Q: What is the target, and where does the binder sit on it? These are the starting sequences.

Target: MGLAMSYLRLPPSLEGRRDPDGIAQLVFGRPDWRRRHPADRIADVGGAWQALHYLITGDPWDGRPPEGDVVCGGRLLTEDGTGELGMDVIYLPPERVRPVAELLAEVPFGMLAERFDAAAMAAAGVQDADRMDADACERVLRPAYERLTRLFGAAAADGQAVYKTMAPRAR

Starting binder: SSFDAAGGGLLGLYFVLTQVPLDEMEEAVEKVSARGYTVESLRRLRELLDRFDVPPEIRRKADELLELYVRYKAARGE

A model of the two together, with the target as the first chain:
């Protein structure tokens, strides 16, 4: 069992209008929240979140902005233990989205893939790394990275924020 | 850590449960407290894990952590 991440780009118009948990509830409180947005505003990376973070930053957890902001960086809106949503909701404001978009546009996945080492990543505690090989890197991590690149690029172009959700994977 | 968002949520709990050995969980309690968890929020997150198929090792760590955290907070008048 592990964690899964999804990303949603939206205008920052709710910022300052509600308390953080209220924003999280408004955006993600309905089970069908995904269907309320065009597909190009959502990127799902599922269980690949920590492997992507490791490739981007070189570490399973740490990383300076903008590298550290790609996967998990931002402000936790669900400050009281995920609240009633049962998930973390993380907010990355437009001014932090832009440097991430620039980074992702400049760094092809092939450069990041040079850090891929399933044994080292598993030893570092990276989620799912013990079940990954070079084929999974190309089949799973590359497309997830490219989805993030498109999401952040579009968000930056439109002056948007990026909301990140982190929840236990359902089985 | 560079994860400002990690404190107080599911991500921070996952870090503790995956990176801290079971026999070092007392040390983890201070890290959990520094991340801003309350007994109630940690209990809610522990209950969330019951809704999913959680490996026995992670379940044991979560149980131990919650037990230790309750005692830690009680000793501090919280």
């Amino acid at each position: 069992m592990g964690l899964a991440m999804s990303y949603l780009r939206l205008p920052p118009s709710l910022e300052g209008r509600r308390d953080p948990d209220g924003i999280a509830q408004l955006v993600f409180g309905r089970p069908d929240w995904r269907r309320r947005h065009p597909a190009d505003r959502i990127a799902d990376v599922g269980g690949a979140w920590q492997a992507l973070h490791y490739l981007i930053t070189g570490d399973p957890w740490d990383g300076r902005p903008p590298e550290g902001d790609v996967v998990c960086g931002g402000r936790l809106l669900t400050e009281d233990g995920t609240g009633e949503l049962g998930m973390d909701v993380i907010y990355l404001p437009p001014e932090r989205v832009r440097p991430v978009a620039e980074l992702l546009a400049e760094v092809p996945f092939g450069m990041l893939a040079e850090r891929f080492d399933a044994a080292a990543m598993a030893a570092a505690g990276v989620q799912d790394a013990d079940r990954m090989d070079a084929d999974a890197c190309e089949r799973v991590l590359r497309p997830a990275y490219e989805r993030l690149t498109r999401l952040f690029g579009a968000a930056a172009a439109d002056g948007q924020a990026v909301y990140k959700t982190m929840a236990p994977r359902a089985r | 850590s560079s994860f400002d968002a990690a404190g107080g949520g599911l991500l921070g709990l996952y870090f503790v449960l995956t990176q801290v050995p079971l026999d070092e969980m007392e040390e983890a309690v201070e890290k959990v407290s520094a991340r801003g968890y309350t007994v109630e929020s940690l209990r809610r997150l522990r209950e969330l894990l019951d809704r999913f198929d959680v490996p026995p090792e992670i379940r044991r760590k979560a149980d131990e952590l919650l037990e230790l955290y309750v005692r830690y907070k009680a000793a501090r008048g919280e």

A: The target is a DUF1877 domain-containing protein from Thermomonosporaceae. The 78-residue minibinder rests its first helix against target L3, W49, W61 and C72, with backbone hydrogen bonds from binder L10 and L11 to target D88. Its third helix lies across target G81, T82, G86 and P168. All structures and binding outcomes here are computational estimates, not measurements. Each design is compared with the parent sequence, the best one so far.

Q: What happens with L to M at both positions 45 and 48 of the binder?

A: Computed binding stays about level, so the parent sequence stands. In the third helix, M48 meets target G86 and P168 as leucine does, while M45 keeps target T82 but loses G81. Binder F52 also loses target R169 and A170. Flexible nonpolar chains of similar size seem tolerated in this pairing.

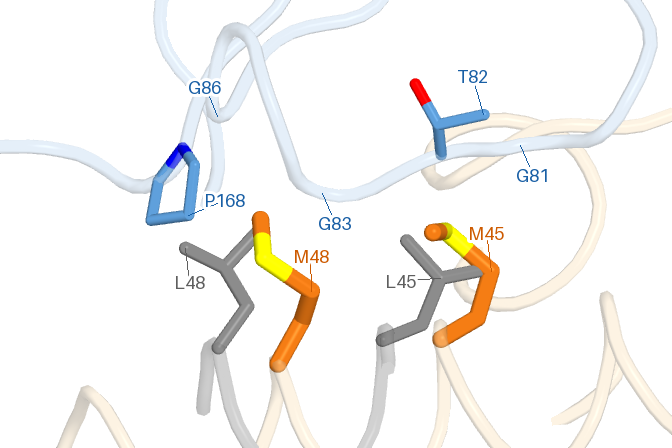
L to M at positions 45 and 48 near target T82, G86 and P168, with old side chains gray, new ones orange and target residues blue. Dashes in these pictures mark polar contacts in a single prediction; a bond that most other predictions lack is treated as absent in the text.

Q: And F to K at position 15 with T to Q at position 18?

A: Predicted affinity rises, and this becomes the parent sequence. In the first helix, K15 lies against target W61 as phenylalanine does. T18 only grazes that ring, whereas Q18 rests on it and hydrogen-bonds to target Q50, W61 and the G125 backbone. Binder D53 gains contacts with target M1 and G2, while binder Y14 and R44 lose hydrogen bonds. Glutamine's longer reach is a plausible cause, though the substitutions are not separated.

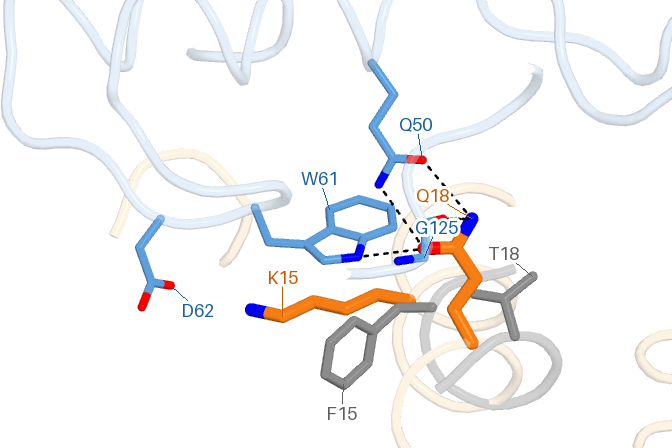
F to K at position 15 and T to Q at position 18, with target Q50, W61, D62 and G125.

Q: What about F to S at position 3 and L to N at position 45?

A: The modelled interaction hardly changes, and neither is kept. Loop residue 3 gives up packing against target C72, and N45 only brushes target T82. Binder A6 and L48 pick up target W61 and T82 respectively, perhaps offsetting the losses.

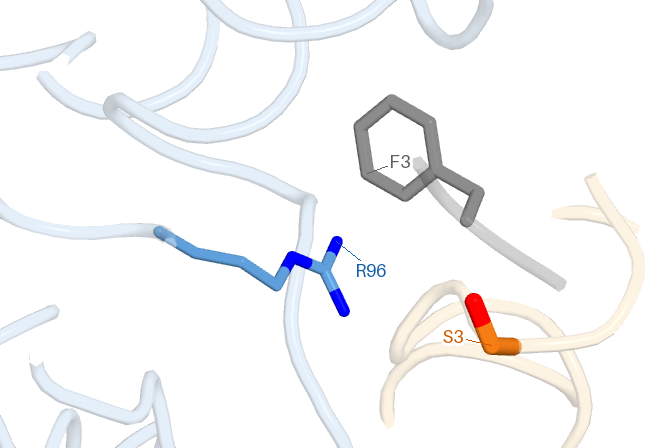
F to S at position 3 near target R96, with the old binder laid onto the new pose.

Q: How does L to P at position 10 fare with F to L at position 52?

A: Computed binding goes down sharply, leaving no reliable pose. In the parent sequence, L10 contacts target L3, A167 and P168, and F52 covers target P168 through A170. Proline has no backbone NH to donate, so it may break the bond to target D88, although position 52 could contribute.

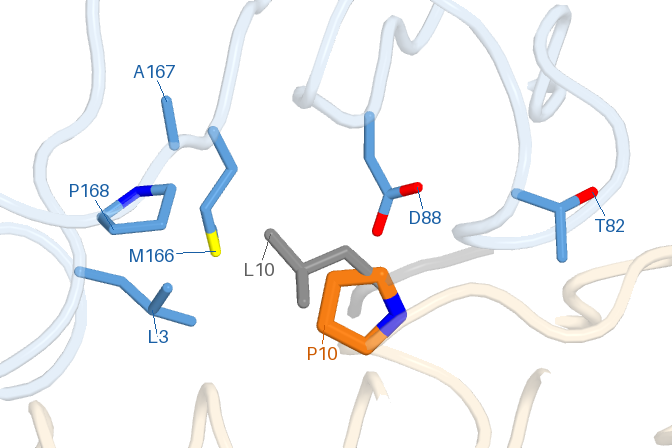
L to P at position 10, with target L3, D88 and P168.

Q: And L to N at position 10 with Q to N at position 18?

A: This is expected to be a far weaker binder, and its placement is uncertain. Asparagine puts a polar group into the greasy surroundings of binder L10, and at position 18 it may be too short to reach target Q50 and G125. Either could be responsible.

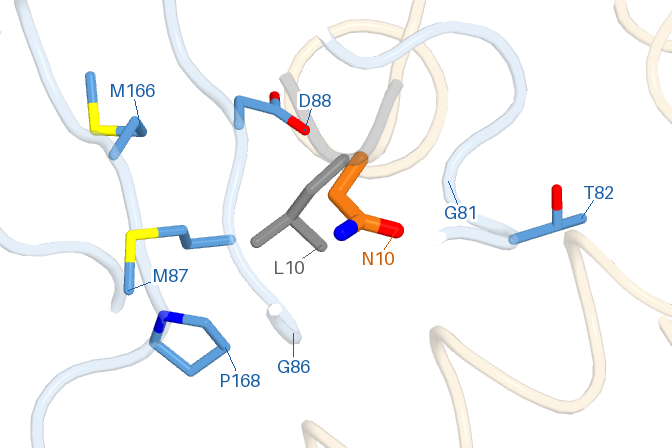
L to N at position 10, with target D88, M166 and P168.

Q: What follows from G to L at position 9 and L to F at position 48?

A: Predicted affinity falls steeply, with no dependable structure to inspect. Binder G9, in the loop before the first helix, sits close to target L76 and D88, while binder L48 fits against target G86 and P168. Extra bulk could crowd either spot.

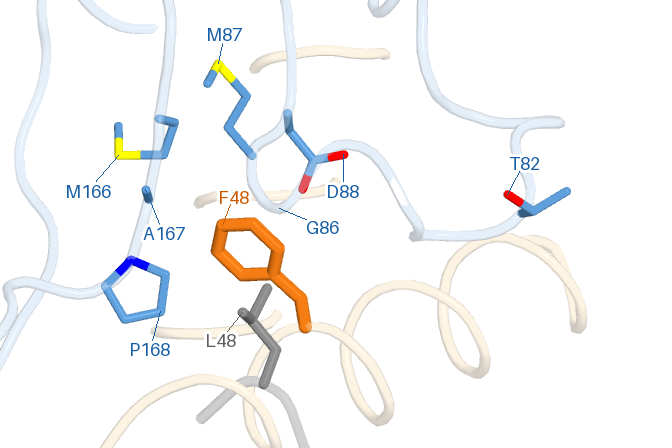
L to F at position 48, with target T82, G86 and P168.

Q: How about L to I at position 11 and R to F at position 44?

A: Computed binding is essentially unchanged, so neither carries forward. I11 keeps target W61, C72, M166 and the backbone bond to D88, trading W49 for packing against I90 and D88. F44 settles on target T82 and G83, where arginine only skims the loop. The added contact brings no evident benefit.

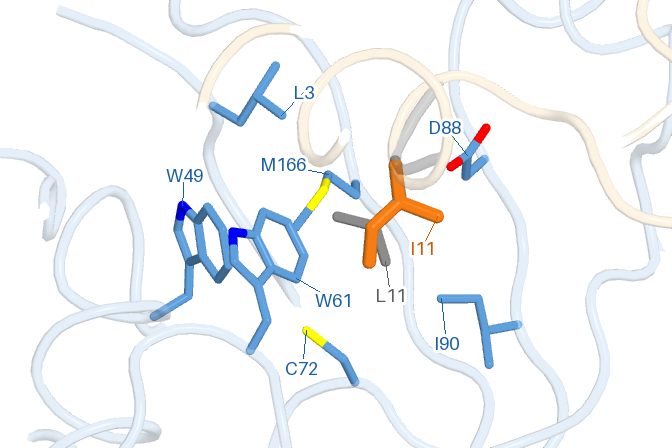
L to I at position 11, with target W49, W61, C72 and I90.

Q: What does G to Q at position 9 do alongside Q to T at position 18?

A: The modelled interaction gets much weaker, and no trustworthy pose emerges. Threonine probably forfeits glutamine's hydrogen bonds. Yet the starting binder docks with T18, which casts suspicion on position 9, where the loop may need glycine's small size or backbone freedom.

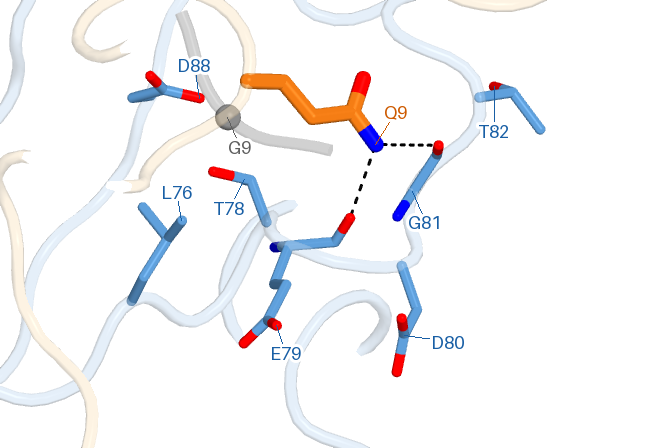
G to Q at position 9, with target L76, T82 and D88.

Q: And Y to V at position 14 alone?

A: Predicted affinity holds about steady, and tyrosine stays. Valine preserves this first-helix contact with target L3 and also touches W61. Binder K15 gains a salt bridge to target D62, while binder L11 loses target C72 and binder Q18 loses target G125. The aromatic ring appears dispensable.

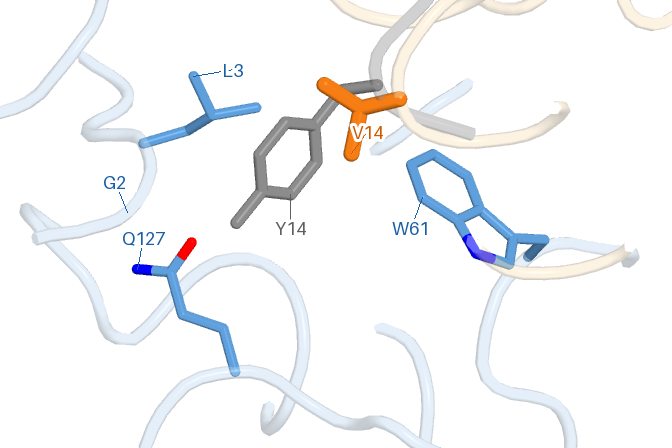
Y to V at position 14, with target L3, W61 and Q127.

Q: What about L to V at position 49 with D to N at position 53?

A: Computed binding goes far down, and the binder cannot be placed with confidence. In the parent sequence, L49 has no consistent target partner, while loop residue D53 contacts target M1, G2 and R171. Removing a negative charge near that arginine may hurt, or valine may unsettle the third helix.

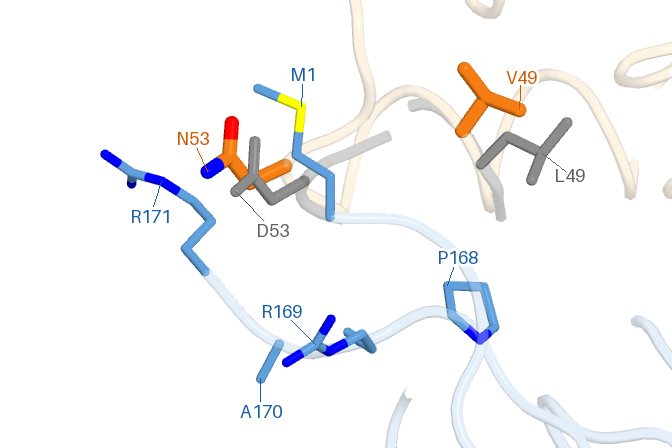
L to V at position 49 and D to N at position 53, laid onto the parent sequence's pose near target M1 and R171.

Q: How does F to S at position 3 fare with A to L at position 5?

A: The modelled interaction gets stronger, making this the parent sequence. S3 loses phenylalanine's contact with target C72, while L5 lightly touches target C72 and G74, where alanine has no stable contact. These sparse loop contacts do not explain the gain.

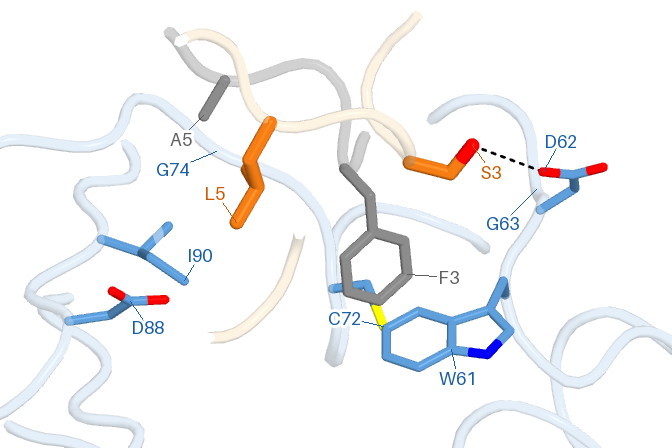
F to S at position 3 and A to L at position 5, with target W61, C72 and G74.

Q: And R to P at position 59?

A: Predicted affinity falls. Binder R59 sits near the likewise positive target R171, and proline makes no lasting contact. Removing that repulsion might seem helpful, but proline probably disrupts the fourth helix at a greater cost.

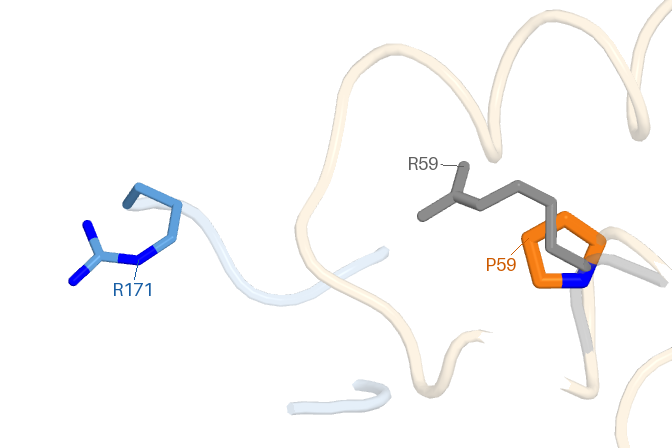
R to P at position 59, with target R171.

Q: What comes of K to F at position 15 and F to R at position 52?

A: The design is expected to be a much weaker binder, with no credible pose. In the parent sequence, K15 touches target W61 and forms a salt bridge with D62, which phenylalanine cannot make. R52 replaces a ring lying along target P168 through A170 with a positive charge near R171. Both could be costly.

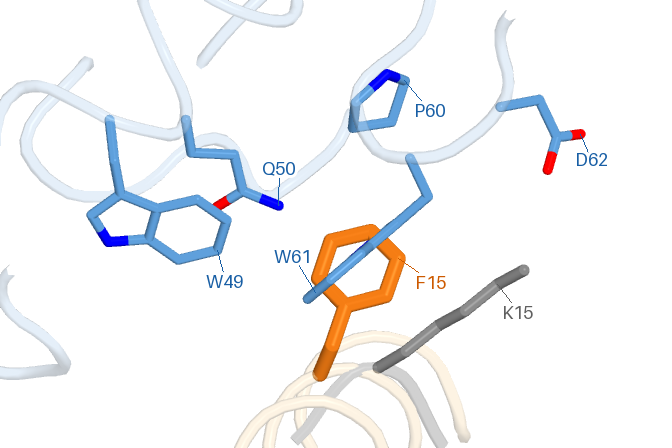
K to F at position 15, laid onto the parent sequence's pose beside target W61 and D62.

Q: How about S to K at position 3 with L to M at position 48?

A: Computed binding goes down. Neither residue at position 3 holds onto the target, and M48 keeps target G86 and P168 while adding T82. The contacts offer no explanation, particularly as M48 is tolerated in an earlier pairing.

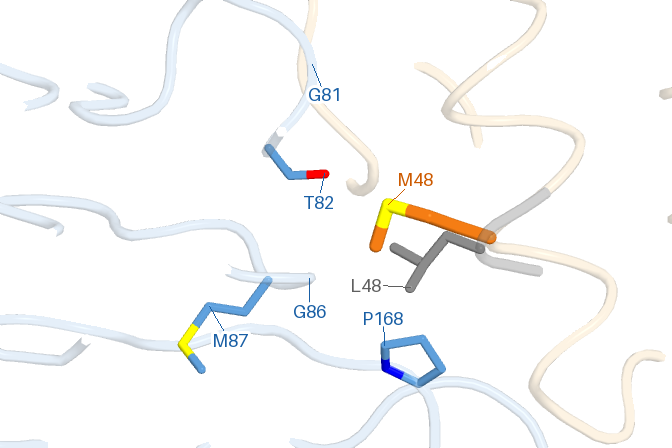
L to M at position 48, with target T82, G86 and P168.

Q: And Q to I at position 18 with R to S at position 44?

A: The modelled interaction gets weaker. Isoleucine's side chain cannot hydrogen-bond, and the links to target Q50, W61 and G125 vanish. Position 44 makes only glancing contact either way, while binder S41 and D53 lose their partners. The missing amide is the likelier cause, though it is not isolated.

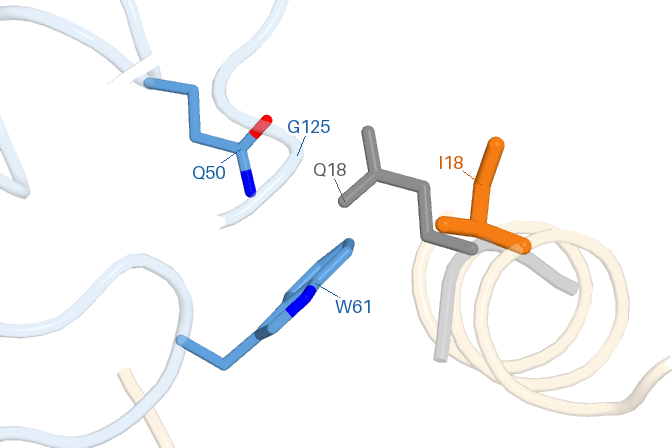
Q to I at position 18, with target Q50, W61 and G125.

Q: What does F to A at position 52 do by itself?

A: Predicted affinity rises, and alanine joins the parent sequence. Phenylalanine lies along target P168 through A170, with a backbone bond to R171. Alanine keeps P168 and nestles against target G2, taking over a backbone-to-backbone hydrogen bond from binder D53. Binder Y14 gains target W49, while binder L10 loses target A167 and P168. The smaller side chain may let the third helix approach the target's N-terminus more closely.

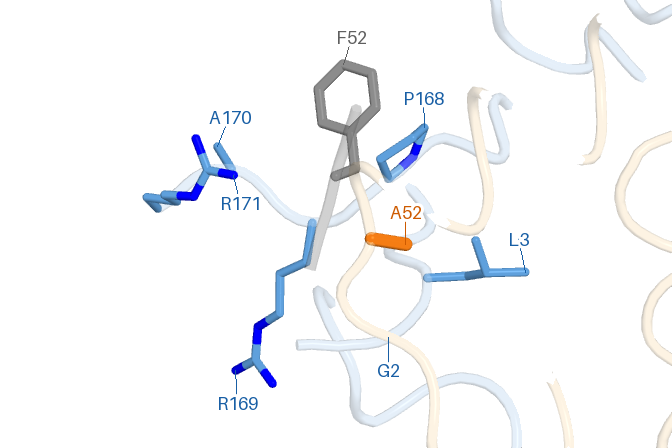
F to A at position 52, with target G2, P168 and R171.

Q: What about L to R at position 5 and L to K at position 49?

A: Computed binding goes down a long way. R5 loses leucine's light touch on target G74 and I90, and K49 meets target M1 instead of grazing L3. Amid other shifts, binder L10 loses target L3, binder R44 its bond to target D80, and binder L48 its contact with target P168. Replacing leucines with charges may disturb the binder's fold or seating.

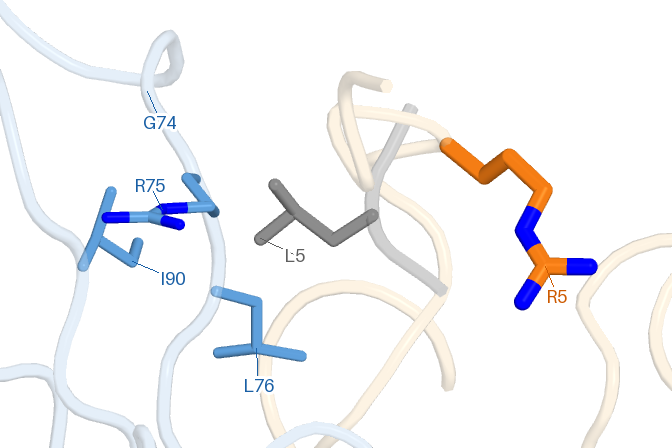
L to R at position 5, with target G74, R75 and I90.

Q: And G to K at position 9 with Q to M at position 18?

A: Predicted affinity falls heavily, and the pose is unresolved. Lysine may crowd the space by target L76, T82 and D88, while methionine has roughly glutamine's length but lacks the amide for target Q50, W61 and G125. Their effects cannot be told apart.

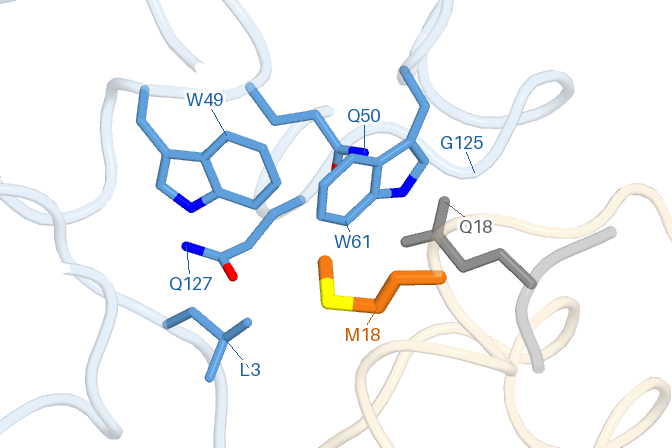
Q to M at position 18, with target Q50, W61 and G125.

Q: Which design ranks highest overall?

A: The one carrying S3, L5, K15, Q18 and A52. It is expected to be a far stronger binder than the start, and its interface is confidently predicted.

Its sequence: SSSDLAGGGLLGLYKVLQQVPLDEMEEAVEKVSARGYTVESLRRLRELLDRADVPPEIRRKADELLELYVRYKAARGE

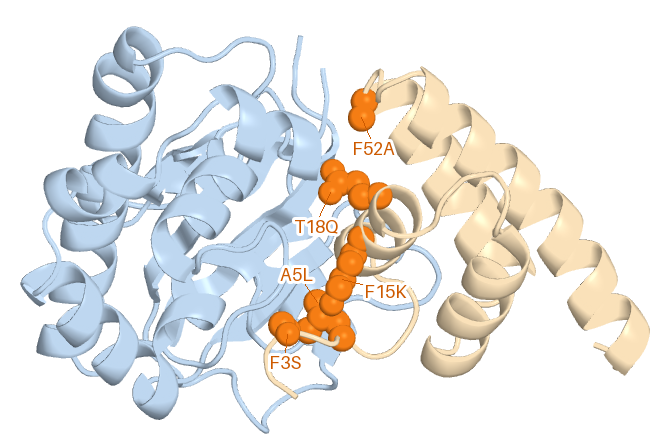
The whole final complex, with the target pale blue, the binder pale orange and side chains that differ from the start as orange spheres.

Q: So what does this target want from a binder?

A: The predictions favor a first helix with nonpolar side chains at positions 10, 11 and 14, covering target L3, W49, W61, C72 and M166, and a backbone free to bond with target D88. Isoleucine at 11 and valine at 14 appear tolerated. Beside that patch, they favor lysine at 15 for target W61 and D62, and glutamine at 18 for target Q50, W61 and G125. Binder Q19 also leans on W61.

In the third helix, positions 41, 44 and 45 meet target D80 and G81, with some latitude at 44 and 45. Leucine at 48 and a small alanine at 52 are favored around target P168, which binder R51 also touches.

The predictions disfavor proline at 59. From paired substitutions, and so less certainly, they also argue against replacing binder G9, L10, Q18, L49 or D53, and against arginine at 5 or 52.